User: An aspartate sits just ahead of a proline at the start of a helix, amid the site this nanobody covers. What surrounds it?

The target is the HPr-rel-A system PqqD family protein from Sphingomonadales bacterium EhC05: MHEKYRLASSDALIHHDLDSMSLIFDRRSGITHMIADPVTAIIEVMGDAAASVAAIAEMLSSHFDVEQEVDVAEIVLARLEELRDLGLVQREGDG

The starting nanobody is: QVQLVETGGGLVQAGGSLRLSCAASGSTSTLVAYGWFRQAPGKEREFVATIMTITRKTYYADSVKGRFTISRDNGKNMVYLQMHSLKPEDTAIYYCAAANADLFISEESYAYWGQGTQVTVSS

Expert: That is the target's D37, with hydrophobic P38, F64 and I75 and acidic E67, E69 and D71 also in the site. Numbering is sequential along each chain, not an antibody scheme. Every structure and binding effect here is computed, not measured. Each candidate changes the template, meaning the best nanobody so far.

User: Which direction does predicted affinity move with I54L, in CDR2?

Expert: Downward. Isoleucine rests against the target's P38 and I75. Leucine keeps P38 and reaches L60, F64 and V66, but leaves I75. Branching near the backbone may fit this hydrophobic patch better.

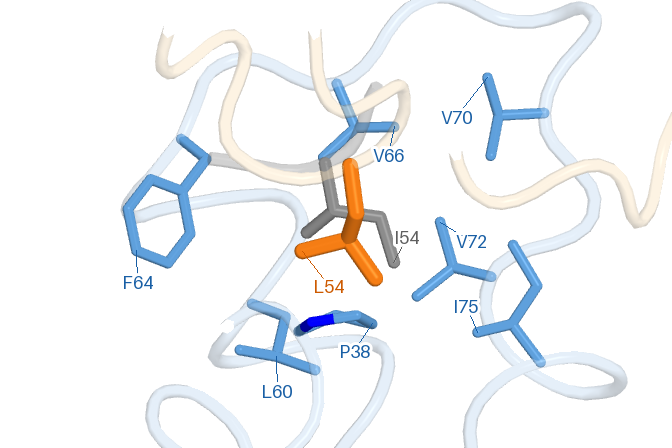
I54L near target P38, F64 and I75, with the old side chain gray, the new one orange and target residues blue. These views use one predicted model apiece and draw its polar contacts as dashes; the description keeps to bonds found in a majority of the models.

User: Tell me whether T30N with D102L gains or loses affinity.

Expert: It loses predicted affinity. CDR1 position 30 still meets target E74, and CDR3 position 102 remains peripheral. The binder's N100 gains a backbone hydrogen bond to target R79, but its L103 loses target V39, E82 and L83. That loss may matter, though neither change can be singled out.

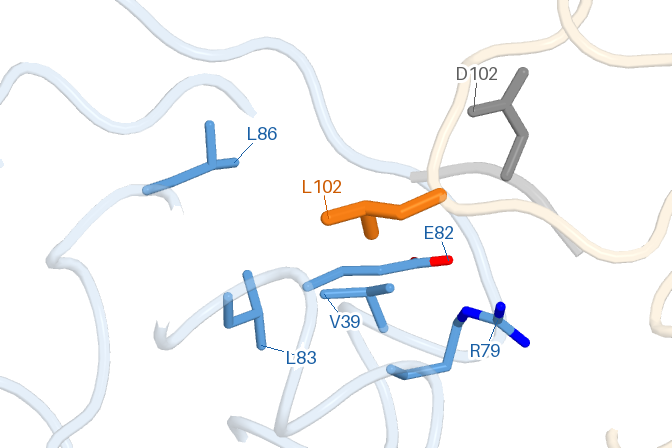
D102L near target V39, R79 and E82.

User: Assess whether R56F is likely to gain or lose affinity.

Expert: Likely to lose it. This CDR2 arginine hydrogen-bonds to the target's D65 backbone and forms a salt bridge with E67. Phenylalanine can do neither, and only grazes that acidic loop.

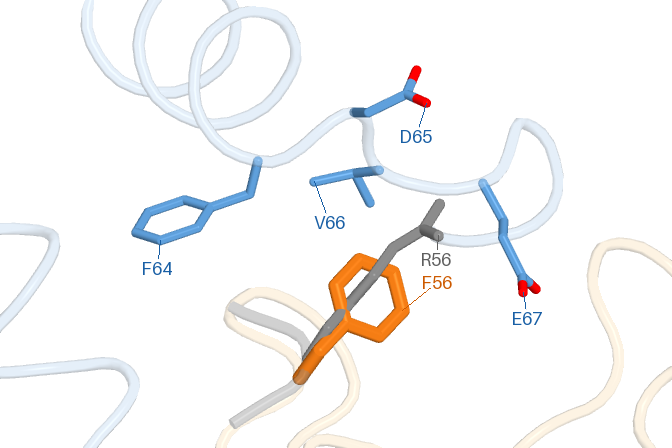
R56F beside target F64, D65 and E67.

User: Which way does affinity move with T55I and R56Y together?

Expert: Sharply downward in the prediction, with no reliable docking arrangement. In the template, T55 hydrogen-bonds to target D37 and nestles against F64, while R56 holds D65 and E67. Removing both the hydroxyl and the charge may cost too much, but this candidate cannot apportion the blame.

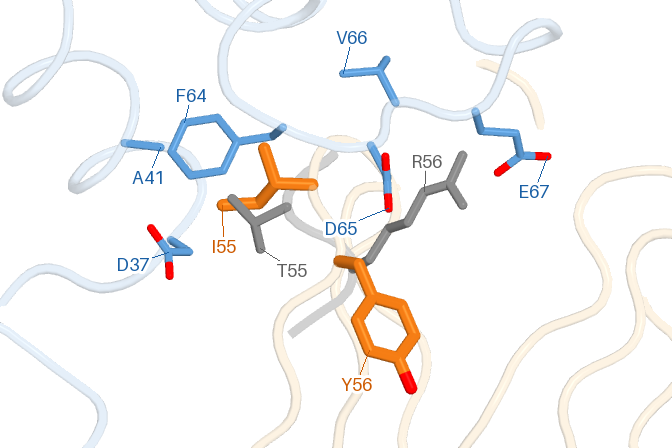
T55I and R56Y with target D37, F64, D65 and E67.

User: Does V32A gain or lose affinity?

Expert: It loses a great deal of predicted affinity. In CDR1, V32 lies against target P38 and I75. With alanine the binder's placement becomes uncertain, suggesting that valine's bulk is needed to fill this hydrophobic spot.

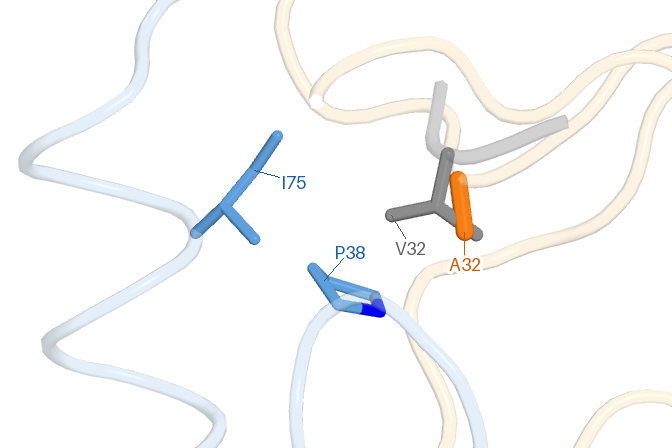
V32A near target P38 and I75.

User: Is M52V likely to gain or lose affinity?

Expert: Likely to gain, so it enters the template. Methionine in CDR2 contacts target D37, while valine contacts both D37 and P38. A compact, branched side chain probably sits more snugly against the proline ring.

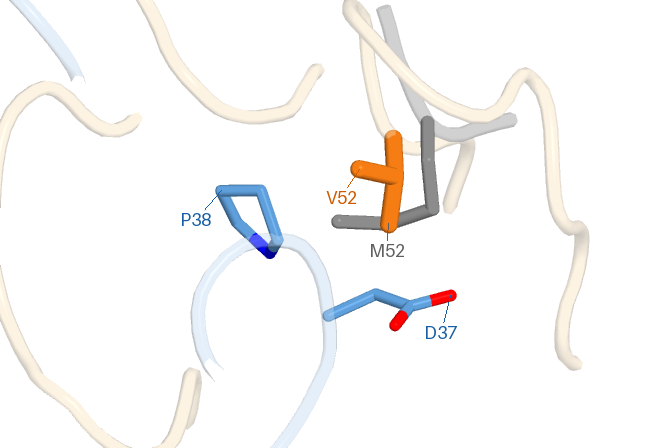
M52V beside target D37 and P38.

User: Where does R56S send affinity?

Expert: Downward, as modelled. In the current template, R56 hydrogen-bonds to the backbone of target F64 and D65. Serine makes no stable contact, so polarity without arginine's reach seems insufficient.

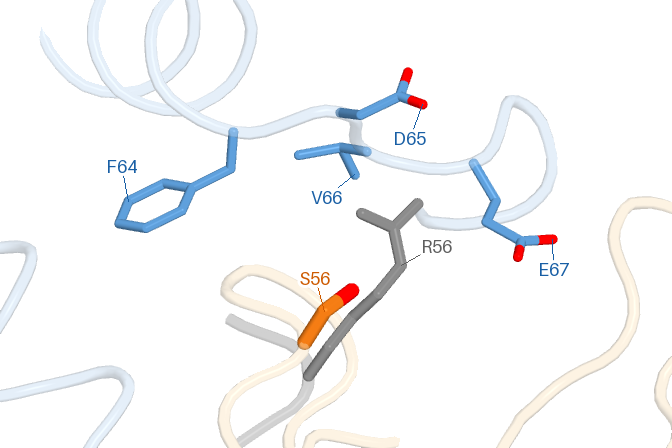
R56S near target F64 and D65.

User: Tell me whether S29D gains or loses affinity.

Expert: It loses predicted affinity. CDR1 position 29 keeps its backbone-to-backbone hydrogen bond with target D71, but aspartate presses against that residue's negative charge. Repulsion is a plausible cause. The binder's F104 also loses contact with target I35.

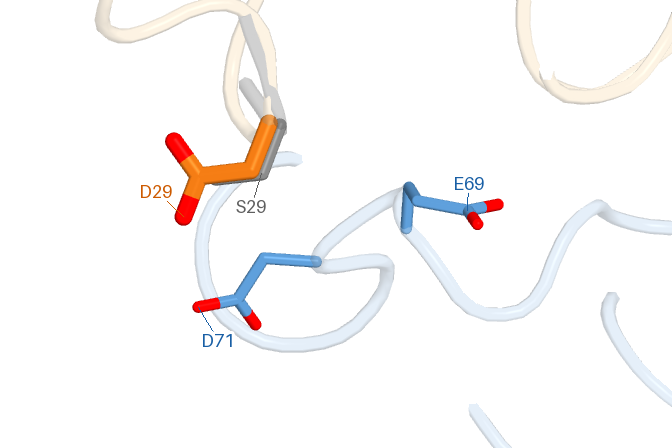
S29D near target E69 and D71.

User: Assess the likely effect of K57E.

Expert: It is likely to lose affinity. The CDR2 lysine only brushes target D19 and D37. Glutamate puts a negative charge close to D37, which probably makes a marginal contact unfavorable.

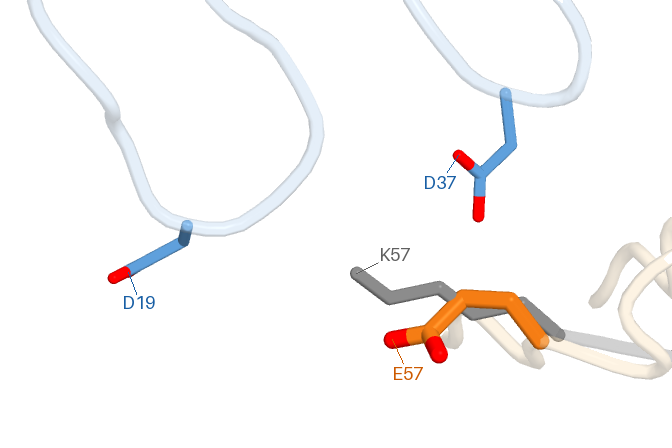
K57E near target D19 and D37.

User: Which direction does affinity move with T30M plus R56F?

Expert: Downward, by prediction. Methionine adds target I75 to its E74 contact, while phenylalanine leans on D65 without arginine's hydrogen bonds. The binder's Y59 and G75 gain hydrogen bonds to target D37 and E67 respectively, but its I54 loses P38. R56F was unfavorable alone in the earlier template, so T30M's own effect remains unclear.

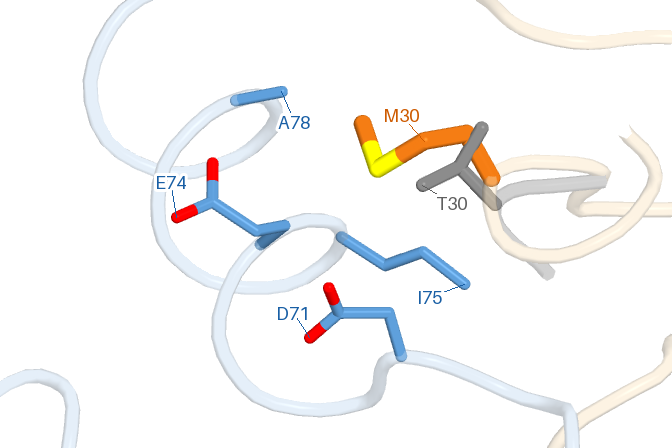
T30M near target E74 and I75.

User: Does D102R gain or lose affinity?

Expert: Neither; predicted affinity is about unchanged. Aspartate skims target V39, R79 and E82, and arginine skims a wider area without a firm contact. The binder's L103 loses its backbone hydrogen bond to target A36 and its contact with E82, at little apparent net cost.

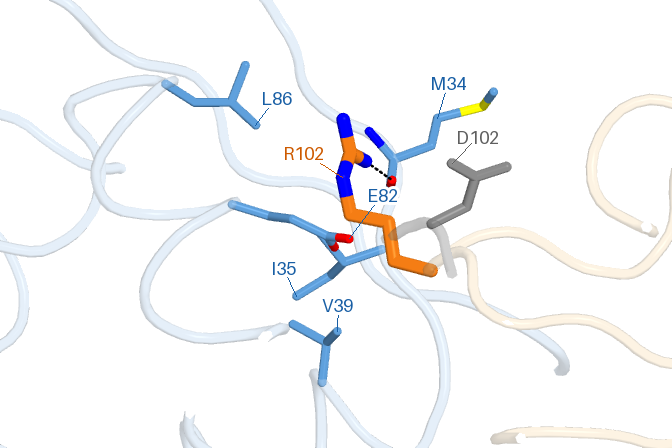
D102R near target M34, V39, E82 and L86.

User: Is S29N likely to gain or lose?

Expert: Likely neither; affinity probably holds. Asparagine preserves the backbone bond to target D71 and rests against it, although the binder's L103 loses target L86. Since asparagine resembles aspartate in size, charge looks like the problem with S29D.

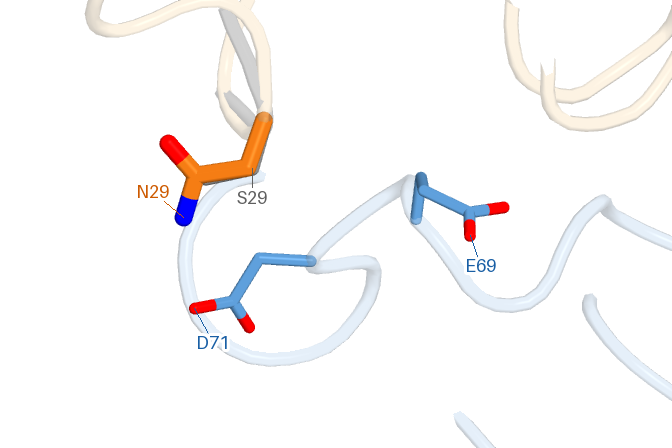
S29N beside target E69 and D71.

User: Which way does N100D move affinity?

Expert: Nowhere much; the prediction stays put. Both side chains at this CDR3 position only graze target R79, and the added negative charge produces no salt bridge.

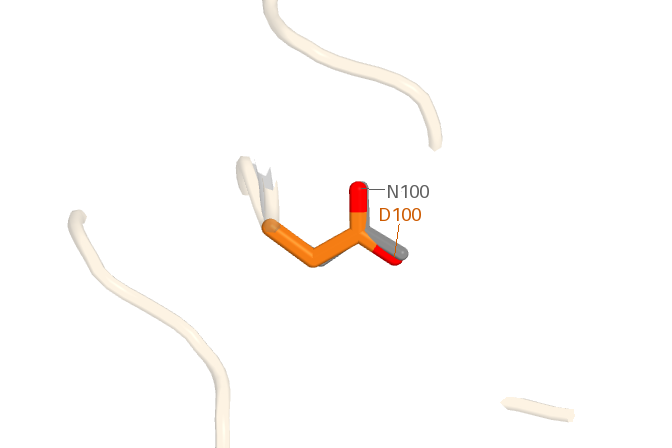
N100D, with no target residue close enough to be drawn.

User: Tell me whether T53G gains or loses affinity.

Expert: It loses heavily in the prediction, and no dependable complex emerges. T53 has only a glancing contact with target I75, which cannot explain so large a drop. Glycine may loosen CDR2, whose neighboring residues engage the target.

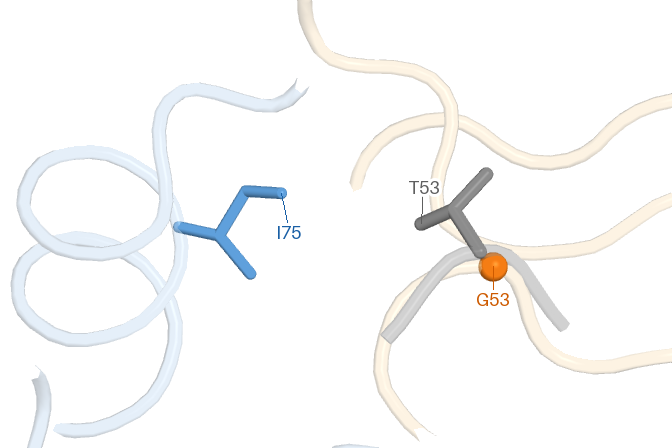
T53G near target I75.

User: Assess whether K57R is likely to gain or lose.

Expert: Likely to gain affinity, and it joins the template. Where lysine hovered near target D19 and D37, arginine lies against F64. The binder's Y59 now touches and hydrogen-bonds to D37, although its I54 loses P38. Arginine's flat guanidinium group may suit the aromatic ring while keeping a positive charge near the acids.

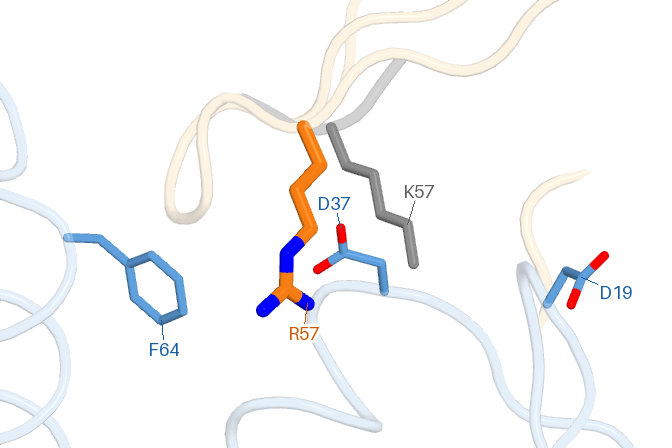
K57R among target D19, D37 and F64.

User: Which direction does affinity move with A101S and L103N?

Expert: Upward in the prediction, so both CDR3 changes are carried forward. A101 was only loosely near target R79 and E82, and serine stays loosely near R79. L103 had a backbone hydrogen bond to target A36 and lay against V39, E82, L83 and L86, whereas asparagine merely brushes M34. These contacts don't explain the gain, and neither change can be credited alone.

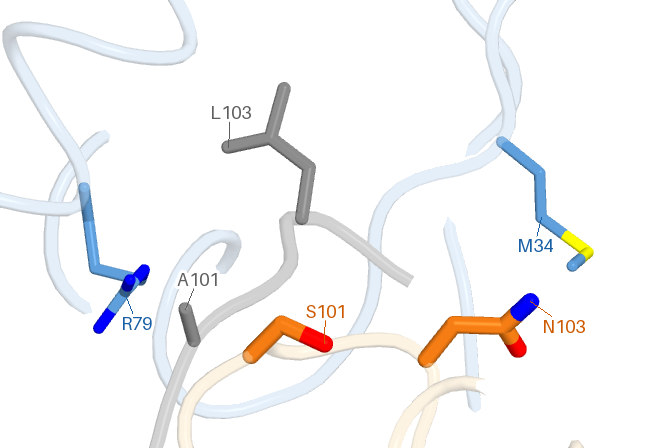
L103N and A101S near target M34 and R79, with the old binder laid onto the new pose.

User: Does T55I by itself gain or lose affinity?

Expert: It loses much of its predicted affinity, and the docking is unreliable even with R56 present. Threonine hydrogen-bonds to target D37 while touching F64. Isoleucine keeps the branching but swaps the hydroxyl for extra hydrocarbon, probably depriving D37 of a partner and crowding it.

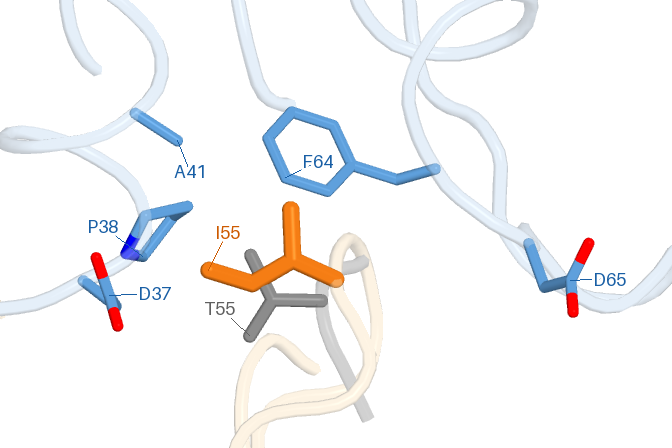
T55I near target D37, P38 and F64.

User: Is T55S likely to gain or lose?

Expert: Likely to lose affinity, though less than with isoleucine. Serine keeps the hydrogen bond to target D37 and the F64 contact, but fits less closely against D37. The binder's R57 loses F64, and its Y59 no longer rests on D37. Threonine's methyl group seems to help hold this cluster together.

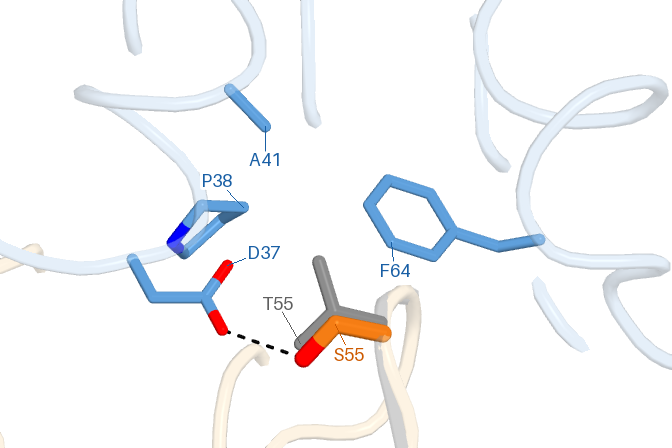
T55S near target D37 and F64.

User: Where does T55F move affinity?

Expert: Steeply downward, as computed, leaving no trustworthy binding arrangement. Phenylalanine cannot replace threonine's hydrogen bond to target D37, and its ring is probably too large for the space beside F64.

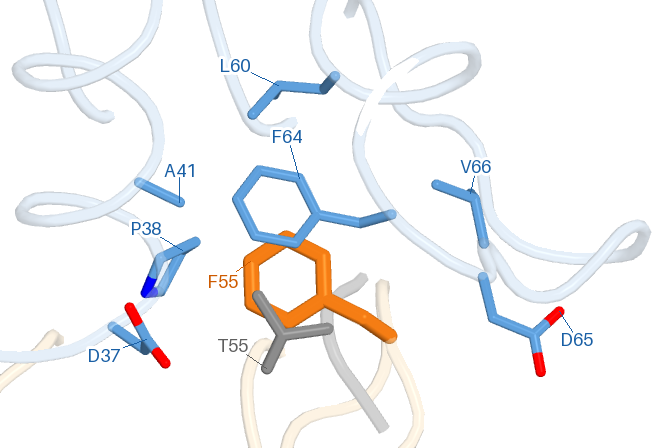
T55F among target D37, P38, L60 and F64.

User: Which design comes out best overall?

Expert: The one carrying M52V, K57R, A101S and L103N. It is predicted to bind far better than the start, with a confidently modelled interface.

Its sequence is: QVQLVETGGGLVQAGGSLRLSCAASGSTSTLVAYGWFRQAPGKEREFVATIVTITRRTYYADSVKGRFTISRDNGKNMVYLQMHSLKPEDTAIYYCAAANSDNFISEESYAYWGQGTQVTVSS

In this complex, the binder's D102 hydrogen-bonds to the target's A36 backbone and rests against V39, while its F104 meets A36 and its N100 makes a backbone hydrogen bond to target R79.

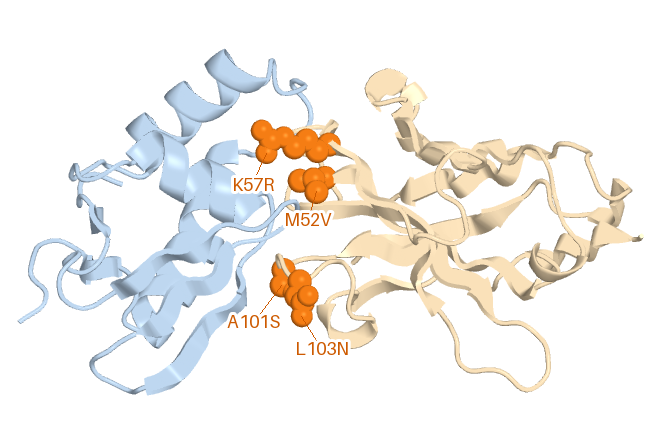
The whole final complex, with the target pale blue, the binder pale orange and side chains that differ from the start as orange spheres.

User: What does this target want from a binder?

Expert: The predictions favor a close fit around the target's D37, P38 and F64, supplied mostly by CDR2. Binder position 55 does best with threonine, offering a hydroxyl to D37 and a small hydrophobic surface, and Y59 gives D37 another partner. Branched hydrophobic residues, V32, V52 and I54, cover the target's P38 and I75. Arginine is favored at binder position 56 for reaching the target's D65 backbone, and at 57 for lying against F64.

Position 29 bonds to target D71 through its backbone and accepts serine or asparagine. CDR3 appears more tolerant, with S101 and N103 favored as a pair.

The predictions argue against acidic side chains at binder positions 29 and 57, larger hydrophobic ones at 55, giving up arginine at 56, leucine at 54, alanine at 32 and glycine at 53.